The target was an SH3 domain-containing protein from Streptomyces, possibly a single domain of it.

Target sequence: MKKIRYASVAALLALGLAAGSAGSAGAAPAGSERPGLRAGERALPGEVSAQRTFTTWATKVNVRHNNADWGACNTSPSVANCPDVQGRVNPGDYFEAWCQKEGSQTVGGNPYWVYVIMPSFEGWMASYYVDHPDNVLPDVAWCG

Starting minibinder sequence: QEVVAIVADILENGKKPSKKEIRKYARELYKLMVEAVKNGEPESIYEELQTMLYALGAMYFSQ

Folding the sequences together gives this model.
């Protein structure tokens, strides 16, 4: 079954980019707000997308894969199975968490690894470095 | 955007892009999510893009 949502999103983005953003700063919609039903009313970084978007508390955190064997890395994330650094994240770099799973290496007492998406790279990161108090990240699916 | 149409086609029509292509599309979709927040786009746009990104993830790890 086709999902009309995907086609609608493409059309809406095209329209929104064409003309719509010029006037909102000087005339913040007067008293009018979307009902306070969503946390992201102010559209601050990370608030509306906090469900599956995170940052790190540490500097230069490695995001890893295995350029020669993606399967070995994806099956059991660890430094040994994912030796190739794809990029690094610092505090305030927000990434999307695709899914999480237990890896073969515990880091900081946290056995979980998360597959993170950044604009220019993606890969596995030890969940210990995610700026979140729990080992298991909320609203992030298991990688199966 | 063009990547949204491409991913929509993949998901709606059961296409099988390579894992390399899926990773690339995921990054491109995330760029659009960041732009949507930055441009003050409706939250529904962000949520739709995130849904597409998540669907690609399910595809990536099922292979």
């Amino acid at each position: 079954m086709k999902k009309i949502r995907y086609a609608s999103v493409a059309a809406l983005l095209a329209l929104g980019l064409a003309a719509g953003s010029a006037g909102s700063a000087g005339a913040a919609p007067a008293g009018s707000e979307r009902p306070g039903l969503r946390a992201g009313e102010r559209a601050l970084p990370g608030e509306v997308s906090a469900q599956r978007t995170f940052t790190t508390w540490a500097t230069k955190v490695n995001v890893r894969h295995n350029n020669a064997d993606w399967g070995a890395c994806n099956t059991s994330p660890s430094v040994a199975n994912c030796p190739d650094v794809q990029g690094r994240v610092n505090p305030g770099d927000y990434f999307e968490a695709w899914c999480q799973k237990e890896g073969s290496q515990t880091v900081g007492g946290n056995p979980y690894w998360v597959y993170v998406i950044m604009p220019s790279f993606e890969g596995w990161m030890a969940s210990y470095y995610v700026d979140h108090p729990d080992n298991v990240l909320p609203d992030v699916a298991w990688c199966g | 955007q063009e990547v949204v149409a491409i991913v929509a086609d993949i998901l709606e029509n059961g296409k099988k892009p390579s894992k390399k292509e899926i990773r690339k599309y995921a990054r491109e979709l995330y760029k659009l999510m960041v732009e949507a927040v930055k441009n003050g786009e409706p939250e529904s746009i962000y949520e739709e893009l995130q849904t597409m990104l998540y669907a690609l993830g399910a595809m990536y790890f099922s292979q």

Every binding outcome below was computed from predicted structures, and nothing was measured.

## Mutant 1

Mutating lysine 19 to methionine and tyrosine 60 to arginine in the starting binder, the initial template, was predicted to weaken binding greatly. Binder Lys19 had rested against target Trp70, while Tyr60 had hydrogen-bonded to target His65 and Asn74 and lain against Trp98. The mutant could not be placed reliably on the target. Loss of the tyrosine ring and hydroxyl was a plausible cause, although the mutations were not separated.

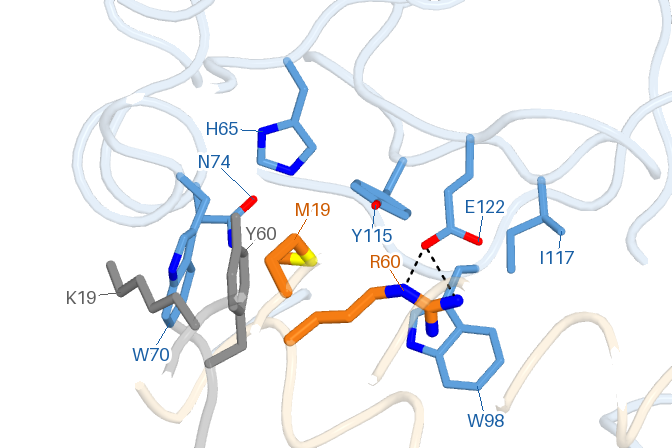
Tyrosine 60 to arginine and lysine 19 to methionine (old side chains gray, new orange), with target residues in blue, including His65, Trp70, Asn74 and Trp98. In every panel, a dashed line is a polar contact in that particular model; only those that persist from model to model count as bonds in the text.

## Mutant 2

With proline 17 changed to alanine and lysine 19 to proline, the binder came out ahead in the prediction and became the template. Loop position 17 made no steady target contact in either form, and Pro19 kept the contact with target Trp70. The binder shifted, giving up some packing against target Val9, Trp98 and Ile117, so these contacts did not explain the gain. Proline is often accommodated at the start of a helix and may have suited that end of helix 2.

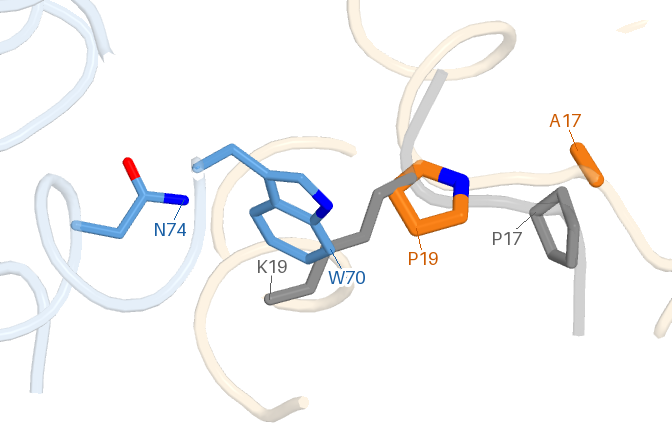
Lysine 19 to proline and proline 17 to alanine, with target Trp70 and Asn74.

## Mutant 3

Methionine 33 to histidine, together with leucine 56 to threonine, was predicted to destabilize the complex severely. Binder Met33 had only grazed target Glu96, as had Leu56 target Trp98, yet no dependable binding mode remained. Both replacements were more polar and may have disturbed packing between the binder's own helices.

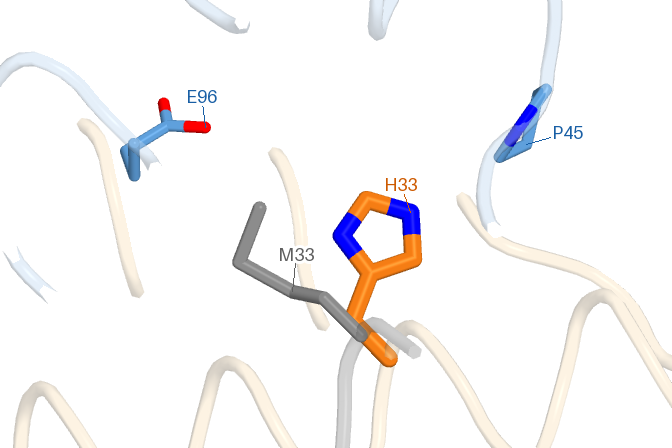
Methionine 33 to histidine, overlaid on the template's pose, with target Pro45 and Glu96.

## Mutant 4

On mutation of alanine 26 to valine and leucine 56 to phenylalanine, the modelled interface deteriorated. Binder Val26 kept alanine's contact with target Trp98 and also reached Ile117, while Phe56, like leucine, scarcely met target Trp98. Binder Arg23 and Tyr60 gained hydrogen bonds to target Gln86 and His65, respectively. These additions did not account for the decline, which may have reflected crowding within the binder.

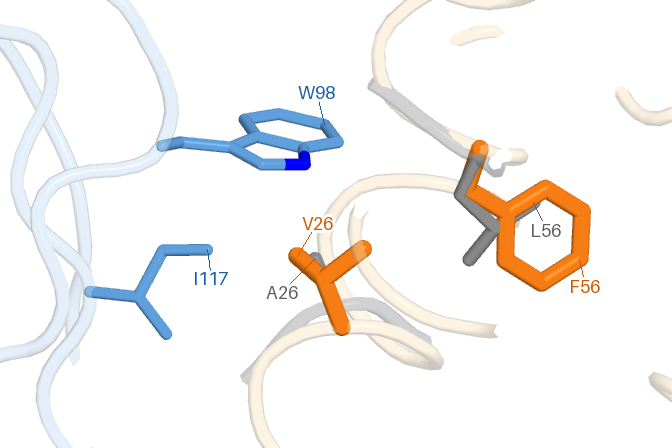
Alanine 26 to valine and leucine 56 to phenylalanine, with target Trp98 and Ile117.

## Mutant 5

Glutamate 12 to leucine and leucine 53 to methionine were jointly predicted to be harmful. In helix 1, Glu12 had packed against target Tyr6 and hydrogen-bonded to its backbone; Leu12, whose side chain cannot form such a bond, met target Val9 instead. Binder Met53 retained leucine's contacts with target Glu96 and Trp98 and added Ile117. The binder moved, and its Glu48 left target Val9. The lost polar anchor may have outweighed the new packing.

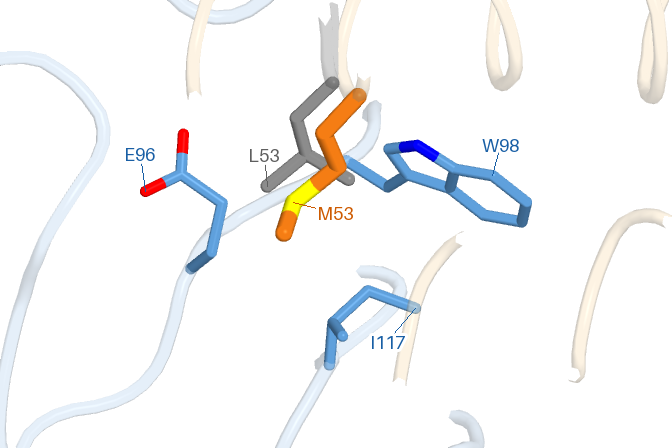
Leucine 53 to methionine, with target Glu96, Trp98 and Ile117.

## Mutant 6

The mutant carrying tyrosine 30 to lysine and leucine 56 to tryptophan came out far behind in the prediction. Binder Tyr30, in helix 2, had hydrogen-bonded to the backbone of target Tyr94 and nestled among Phe95, Glu96, Ile117, Met118 and Pro119. No trustworthy complex emerged. A flexible, charged lysine probably suited this largely nonpolar site poorly, although the bulky tryptophan, at a position marginal to target Trp98, could also have contributed.

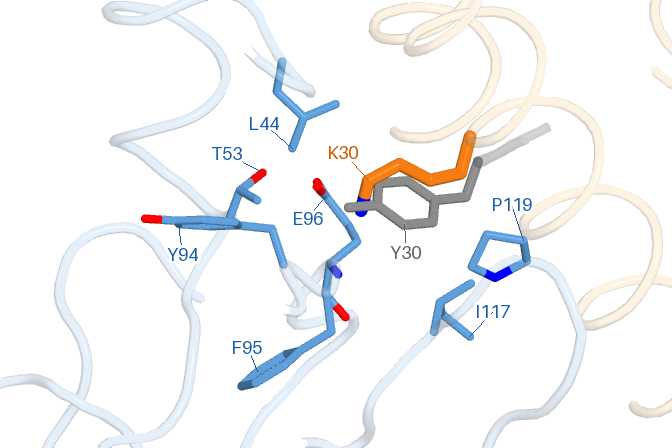
Tyrosine 30 to lysine, overlaid on the template's pose, with target residues including Tyr94, Phe95, Ile117 and Pro119.

## Mutant 7

Changing alanine 26 to methionine and glutamate 47 to methionine was predicted to weaken binding. Binder Met26 reached target Ile117 as well as Trp98, but Met47 lost glutamate's contact with target Val48. In the shifted complex, binder Tyr46 and Tyr54 lost their hydrogen bonds to target Thr53 and the Ala97 backbone, and Leu53 no longer packed against target Trp98. As in mutant 4, extra bulk at position 26 may have been hard to accommodate.

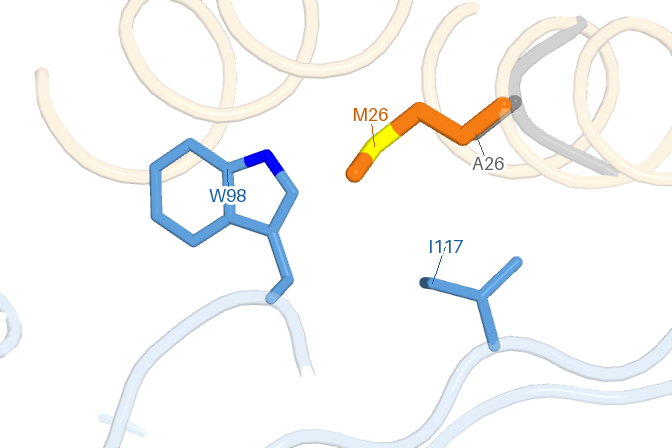
Alanine 26 to methionine, with the template overlaid on the mutant's pose beside target Trp98 and Ile117.

## Mutant 8

Arginine 27 to isoleucine with leucine 53 to phenylalanine was predicted to be very harmful. Binder Arg27 had stretched along target Pro119 through Glu122 and formed a salt bridge with the latter; the short, uncharged Ile27 touched only Pro119. Binder Phe53 kept leucine's contacts and added target Ile117, while the hydrogen bonds of binder Tyr46 and Tyr54 switched to target Glu96 as the pose changed. The missing salt bridge was a likely contributor, though not tested alone.

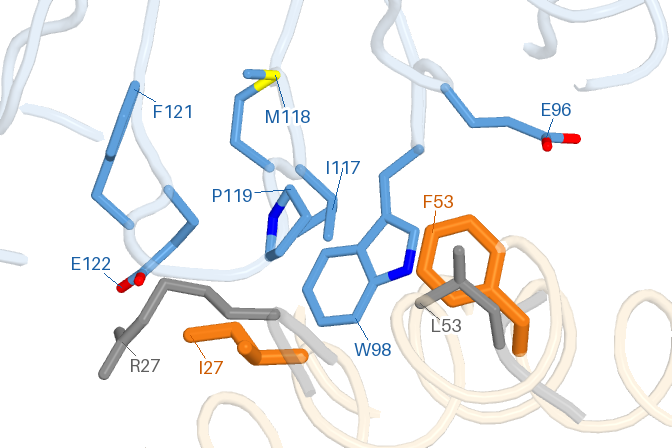
Arginine 27 to isoleucine and leucine 53 to phenylalanine, with target residues including Trp98, Ile117, Pro119 and Glu122.

## Mutant 9

After mutation of methionine 33 to serine, valine 37 to glycine and tyrosine 54 to serine, the modelled interface deteriorated sharply. Binder Tyr54 had lain against target Arg52, Glu96 and Trp98 and hydrogen-bonded to the Ala97 backbone, whereas Ser54 merely brushed Arg52. Positions 33 and 37 had little or no target contact before or after, but serine and glycine favor helices poorly and may have loosened helix 2.

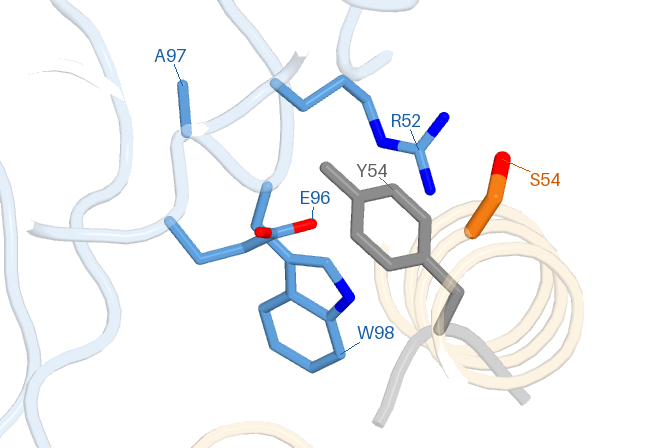
Tyrosine 54 to serine, with target Arg52, Glu96, Ala97 and Trp98.

## Mutant 10

Glutamate 41 to glutamine, glutamate 48 to tyrosine and tyrosine 60 to arginine were together predicted to destabilize the complex greatly. Binder Glu41 had contacted target Leu17, Glu48 target Val9, and Tyr60 target Asn74 and Trp98. The mutant's position was unresolved, as in mutant 1. Their shared arginine at position 60 suggested, without proving, that this site needed the tyrosine.

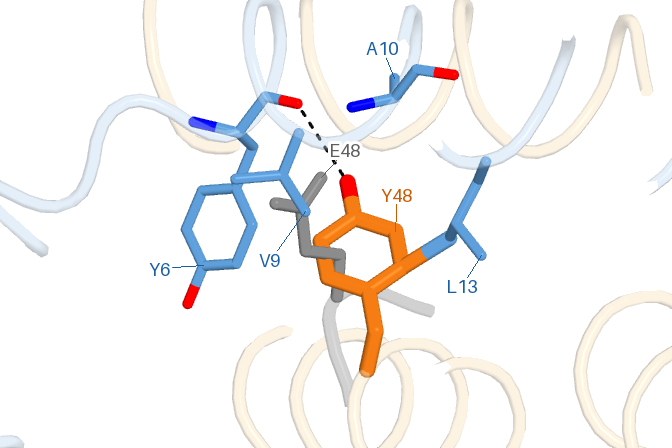
Glutamate 48 to tyrosine, with target Tyr6, Val9, Ala10 and Leu13.

## Mutant 11

The combination of glutamine 50 to arginine, glycine 57 to methionine and alanine 58 to lysine was predicted to strengthen binding, and it became the template. Binder Arg50 replaced glutamine's hydrogen bond to target Glu96 with a salt bridge, despite lying against the like-charged target Arg52. Binder Met57 packed against target Trp98 and Cys99, where glycine had hardly reached Trp98. Position 58 stayed out of steady contact.

As the binder shifted, its Glu12, Ile22 and Arg23 gained packing against target Lys3, Trp98 and His65, respectively, while its Tyr46 lost the hydrogen bond to target Thr53. Both the charge pair and the added nonpolar contact could have helped.

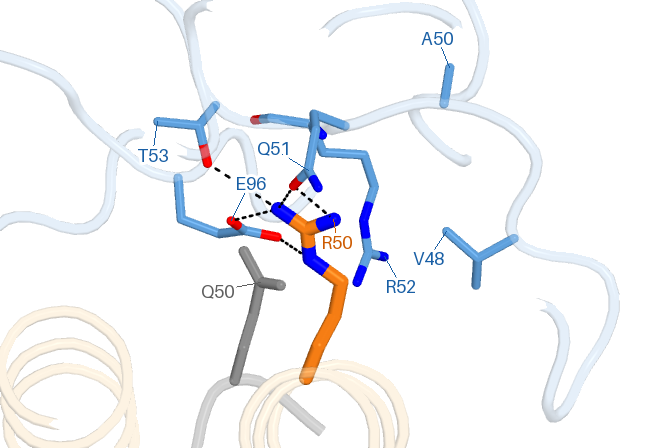
Glutamine 50 to arginine, with target residues including Arg52, Thr53 and Glu96.

## Mutant 12

With isoleucine 22 changed to tryptophan, tyrosine 46 to phenylalanine and arginine 50 to glutamate, the binder came out behind in the prediction. Binder Glu50 formed a salt bridge with target Arg52 but sat against the like-charged Glu96, reversing the template's arrangement. Binder Trp22 largely lost isoleucine's contact with target Trp98, while Phe46 settled onto target Val48, Ser49 and Ala50. Binder Arg23 also lost its hydrogen bond to target Tyr115. Target Glu96 may have been the better charge partner, but the other mutations confounded the comparison.

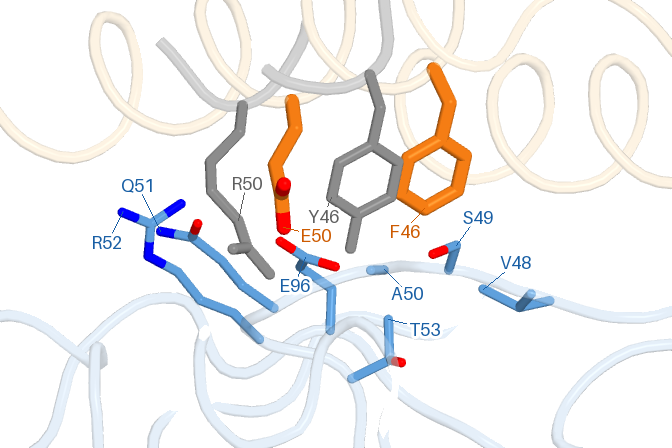
Arginine 50 to glutamate and tyrosine 46 to phenylalanine, with target Val48 through Thr53 and Glu96.

## Mutant 13

Asparagine 13 to glutamine, arginine 50 to phenylalanine and tyrosine 60 to glutamate were predicted to weaken binding drastically. No reliable arrangement of the chains was found. Binder Asn13 had only skimmed target Lys3, so the other mutations seemed likelier causes: Phe50 could not form a salt bridge with target Glu96, and Glu60 offered no ring to lay against target Trp98.

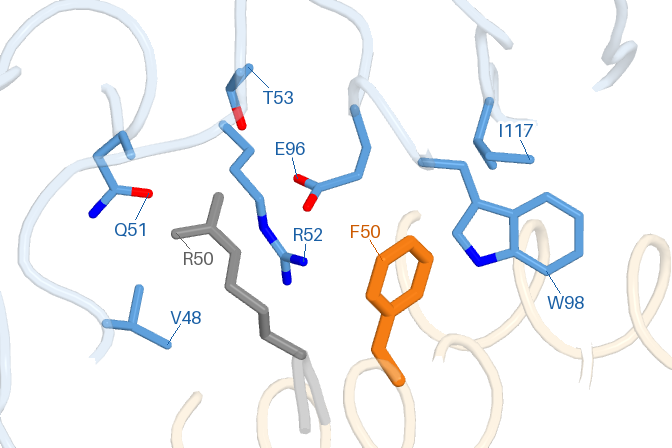
Arginine 50 to phenylalanine, overlaid on the template's pose, with target residues including Arg52, Glu96 and Trp98.

## Mutant 14

Mutation of glutamine 1 to tyrosine and methionine 52 to leucine was predicted to destabilize the complex. Binder Tyr1 exchanged glancing contacts with target Ala10, Leu13 and Ala14 for packing against Leu17, and binder Leu52 met target Val9 as well as Tyr6. The binder moved, however, and its Glu12, Ile22 and Ile45 lost packing against target Lys3, Trp98 and Leu12, which perhaps outweighed the local gains.

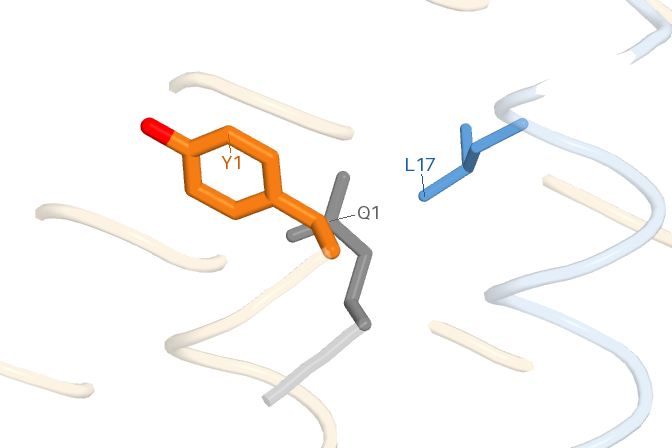
Glutamine 1 to tyrosine, with target Leu17.

## Mutant 15

When asparagine 13 was changed to arginine, proline 19 to alanine and glutamate 41 to aspartate, the modelled interface deteriorated severely. Binder Ala19 still met target Trp70, but positions 13 and 41 lost their faint contacts. In the altered pose, binder Ala8 and Glu12 no longer packed against target Tyr6, although Leu53 and Met57 reached target Ile117. Loosening of helix 1 may have explained the result, possibly because arginine was unwelcome near the target's basic N-terminus.

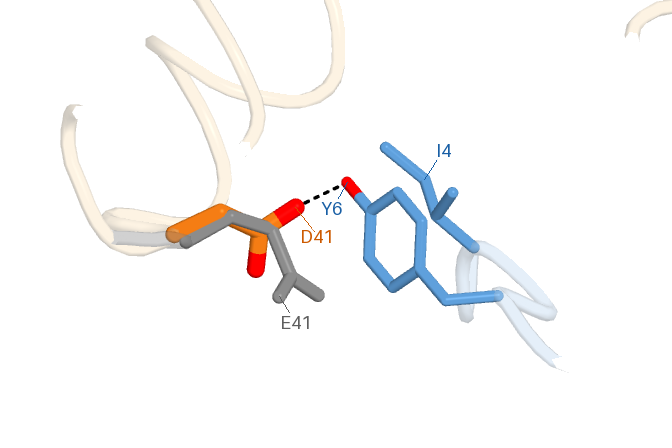
Glutamate 41 to aspartate, with the template overlaid on the mutant's pose and target Ile4 and Tyr6 drawn.

## Mutant 16

Glycine 40 to tyrosine plus glutamate 47 to glutamine was predicted to be highly harmful. Neither position had made steady target contact, and afterwards Gln47 only grazed target Ser49. Elsewhere, binder Ile22 and Ala26 lost their packing against target Trp98, and the hydrogen bond of binder Arg23 moved from target Tyr115 to Gln86. Glycine permits turns that other residues resist, so replacing it in this loop may have strained the binder.

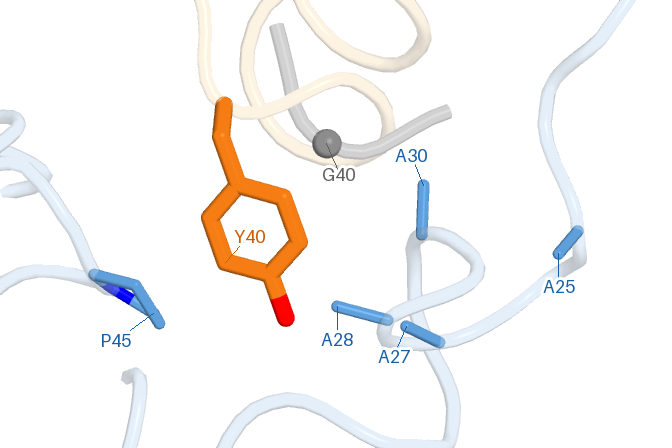
Glycine 40 to tyrosine, with target Ala25, Ala27, Ala28, Ala30 and Pro45.

## Mutant 17

Glutamate 41 to aspartate and leucine 49 to valine left the binder far behind in the prediction. Binder Leu49 had packed against target Leu13, whereas the shorter Val49 hardly reached Leu13 or Val9. Position 41 stayed marginal to target Leu17. The binder shifted, and its Ile22 lost packing against target Trp98. Valine's shorter reach and lower helix propensity may have mattered, but Asp41, shared with mutant 15, could not be excluded.

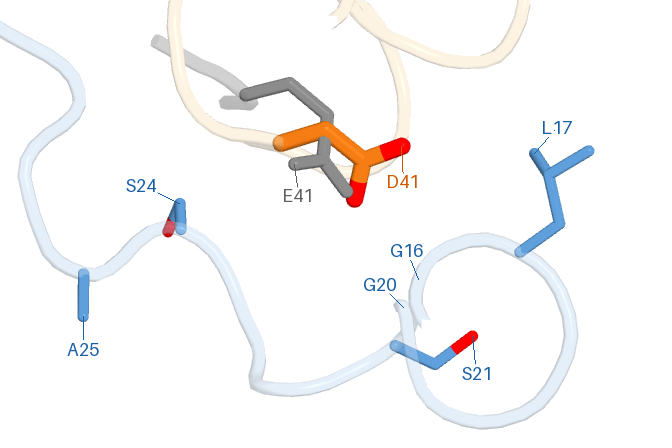
Glutamate 41 to aspartate, with target residues including Gly16 and Leu17.

## Mutant 18

Arginine 23 to lysine, leucine 49 to proline and methionine 57 to phenylalanine were predicted to destabilize the complex profoundly. Binder Arg23 had bonded to target Tyr115 and Glu122, Leu49 had met target Leu13, and Met57 had covered target Trp98 and Cys99. The mutant had no well-defined placement. Proline within helix 3 probably disrupted it, although losing arginine's guanidinium group or methionine's flexibility could also have contributed.

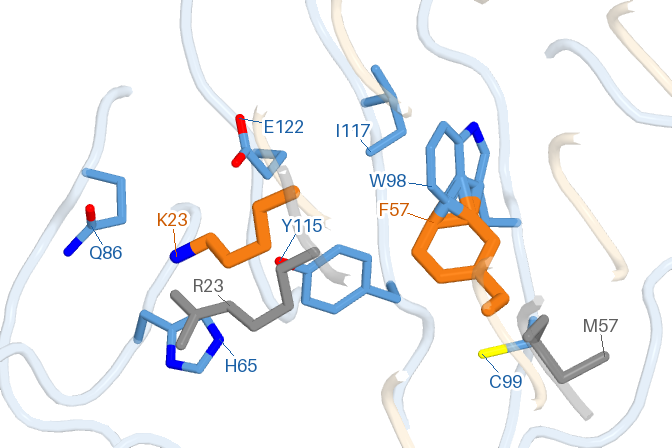
Arginine 23 to lysine and methionine 57 to phenylalanine, with target residues including His65, Trp98, Cys99, Tyr115 and Glu122.

## Final design and target preferences

Mutant 11 was the best design and came out far ahead of the starting binder in the prediction, with a confidently modelled interface. It carried proline 17 to alanine, lysine 19 to proline, glutamine 50 to arginine, glycine 57 to methionine and alanine 58 to lysine.

Final sequence: QEVVAIVADILENGKKASPKEIRKYARELYKLMVEAVKNGEPESIYEELRTMLYALMKMYFSQ

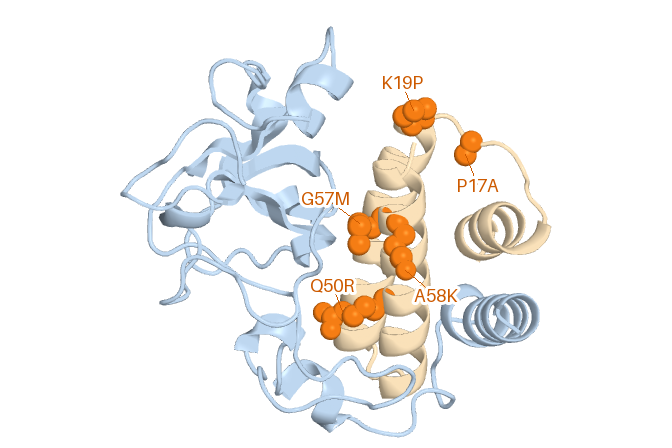
The final complex, with the target pale blue, the binder pale orange and side chains differing from the start as orange spheres.

The predictions favored a nonpolar and aromatic collar around target Trp98, supplied by binder Ile22, a small Ala26, Leu53, Met57, Tyr60 and Phe61. Tyrosines at binder positions 30 and 60 combined ring packing with hydrogen bonds, to the target Tyr94 backbone and Asn74, respectively. Arginines suited the acidic sites, with binder positions 23 and 27 facing target Glu122 and position 50 facing target Glu96. The helical N-terminus of the target was met by nonpolar binder Val4, Ala8, Leu11, Ile45, Leu49 and Met52, while binder Glu12 bonded to its backbone and Glu48 paired with target Arg5.

The predictions disfavored mutants that replaced those tyrosines or arginines, enlarged Ala26, shortened Leu49 or Tyr54, made Met33 or Leu56 polar, altered loop residues Gly40 or Glu41, or put proline in mid-helix. Because mutations always came in groups, each positional preference remained an inference. Added packing at one site often failed to pay when established contacts were lost at another.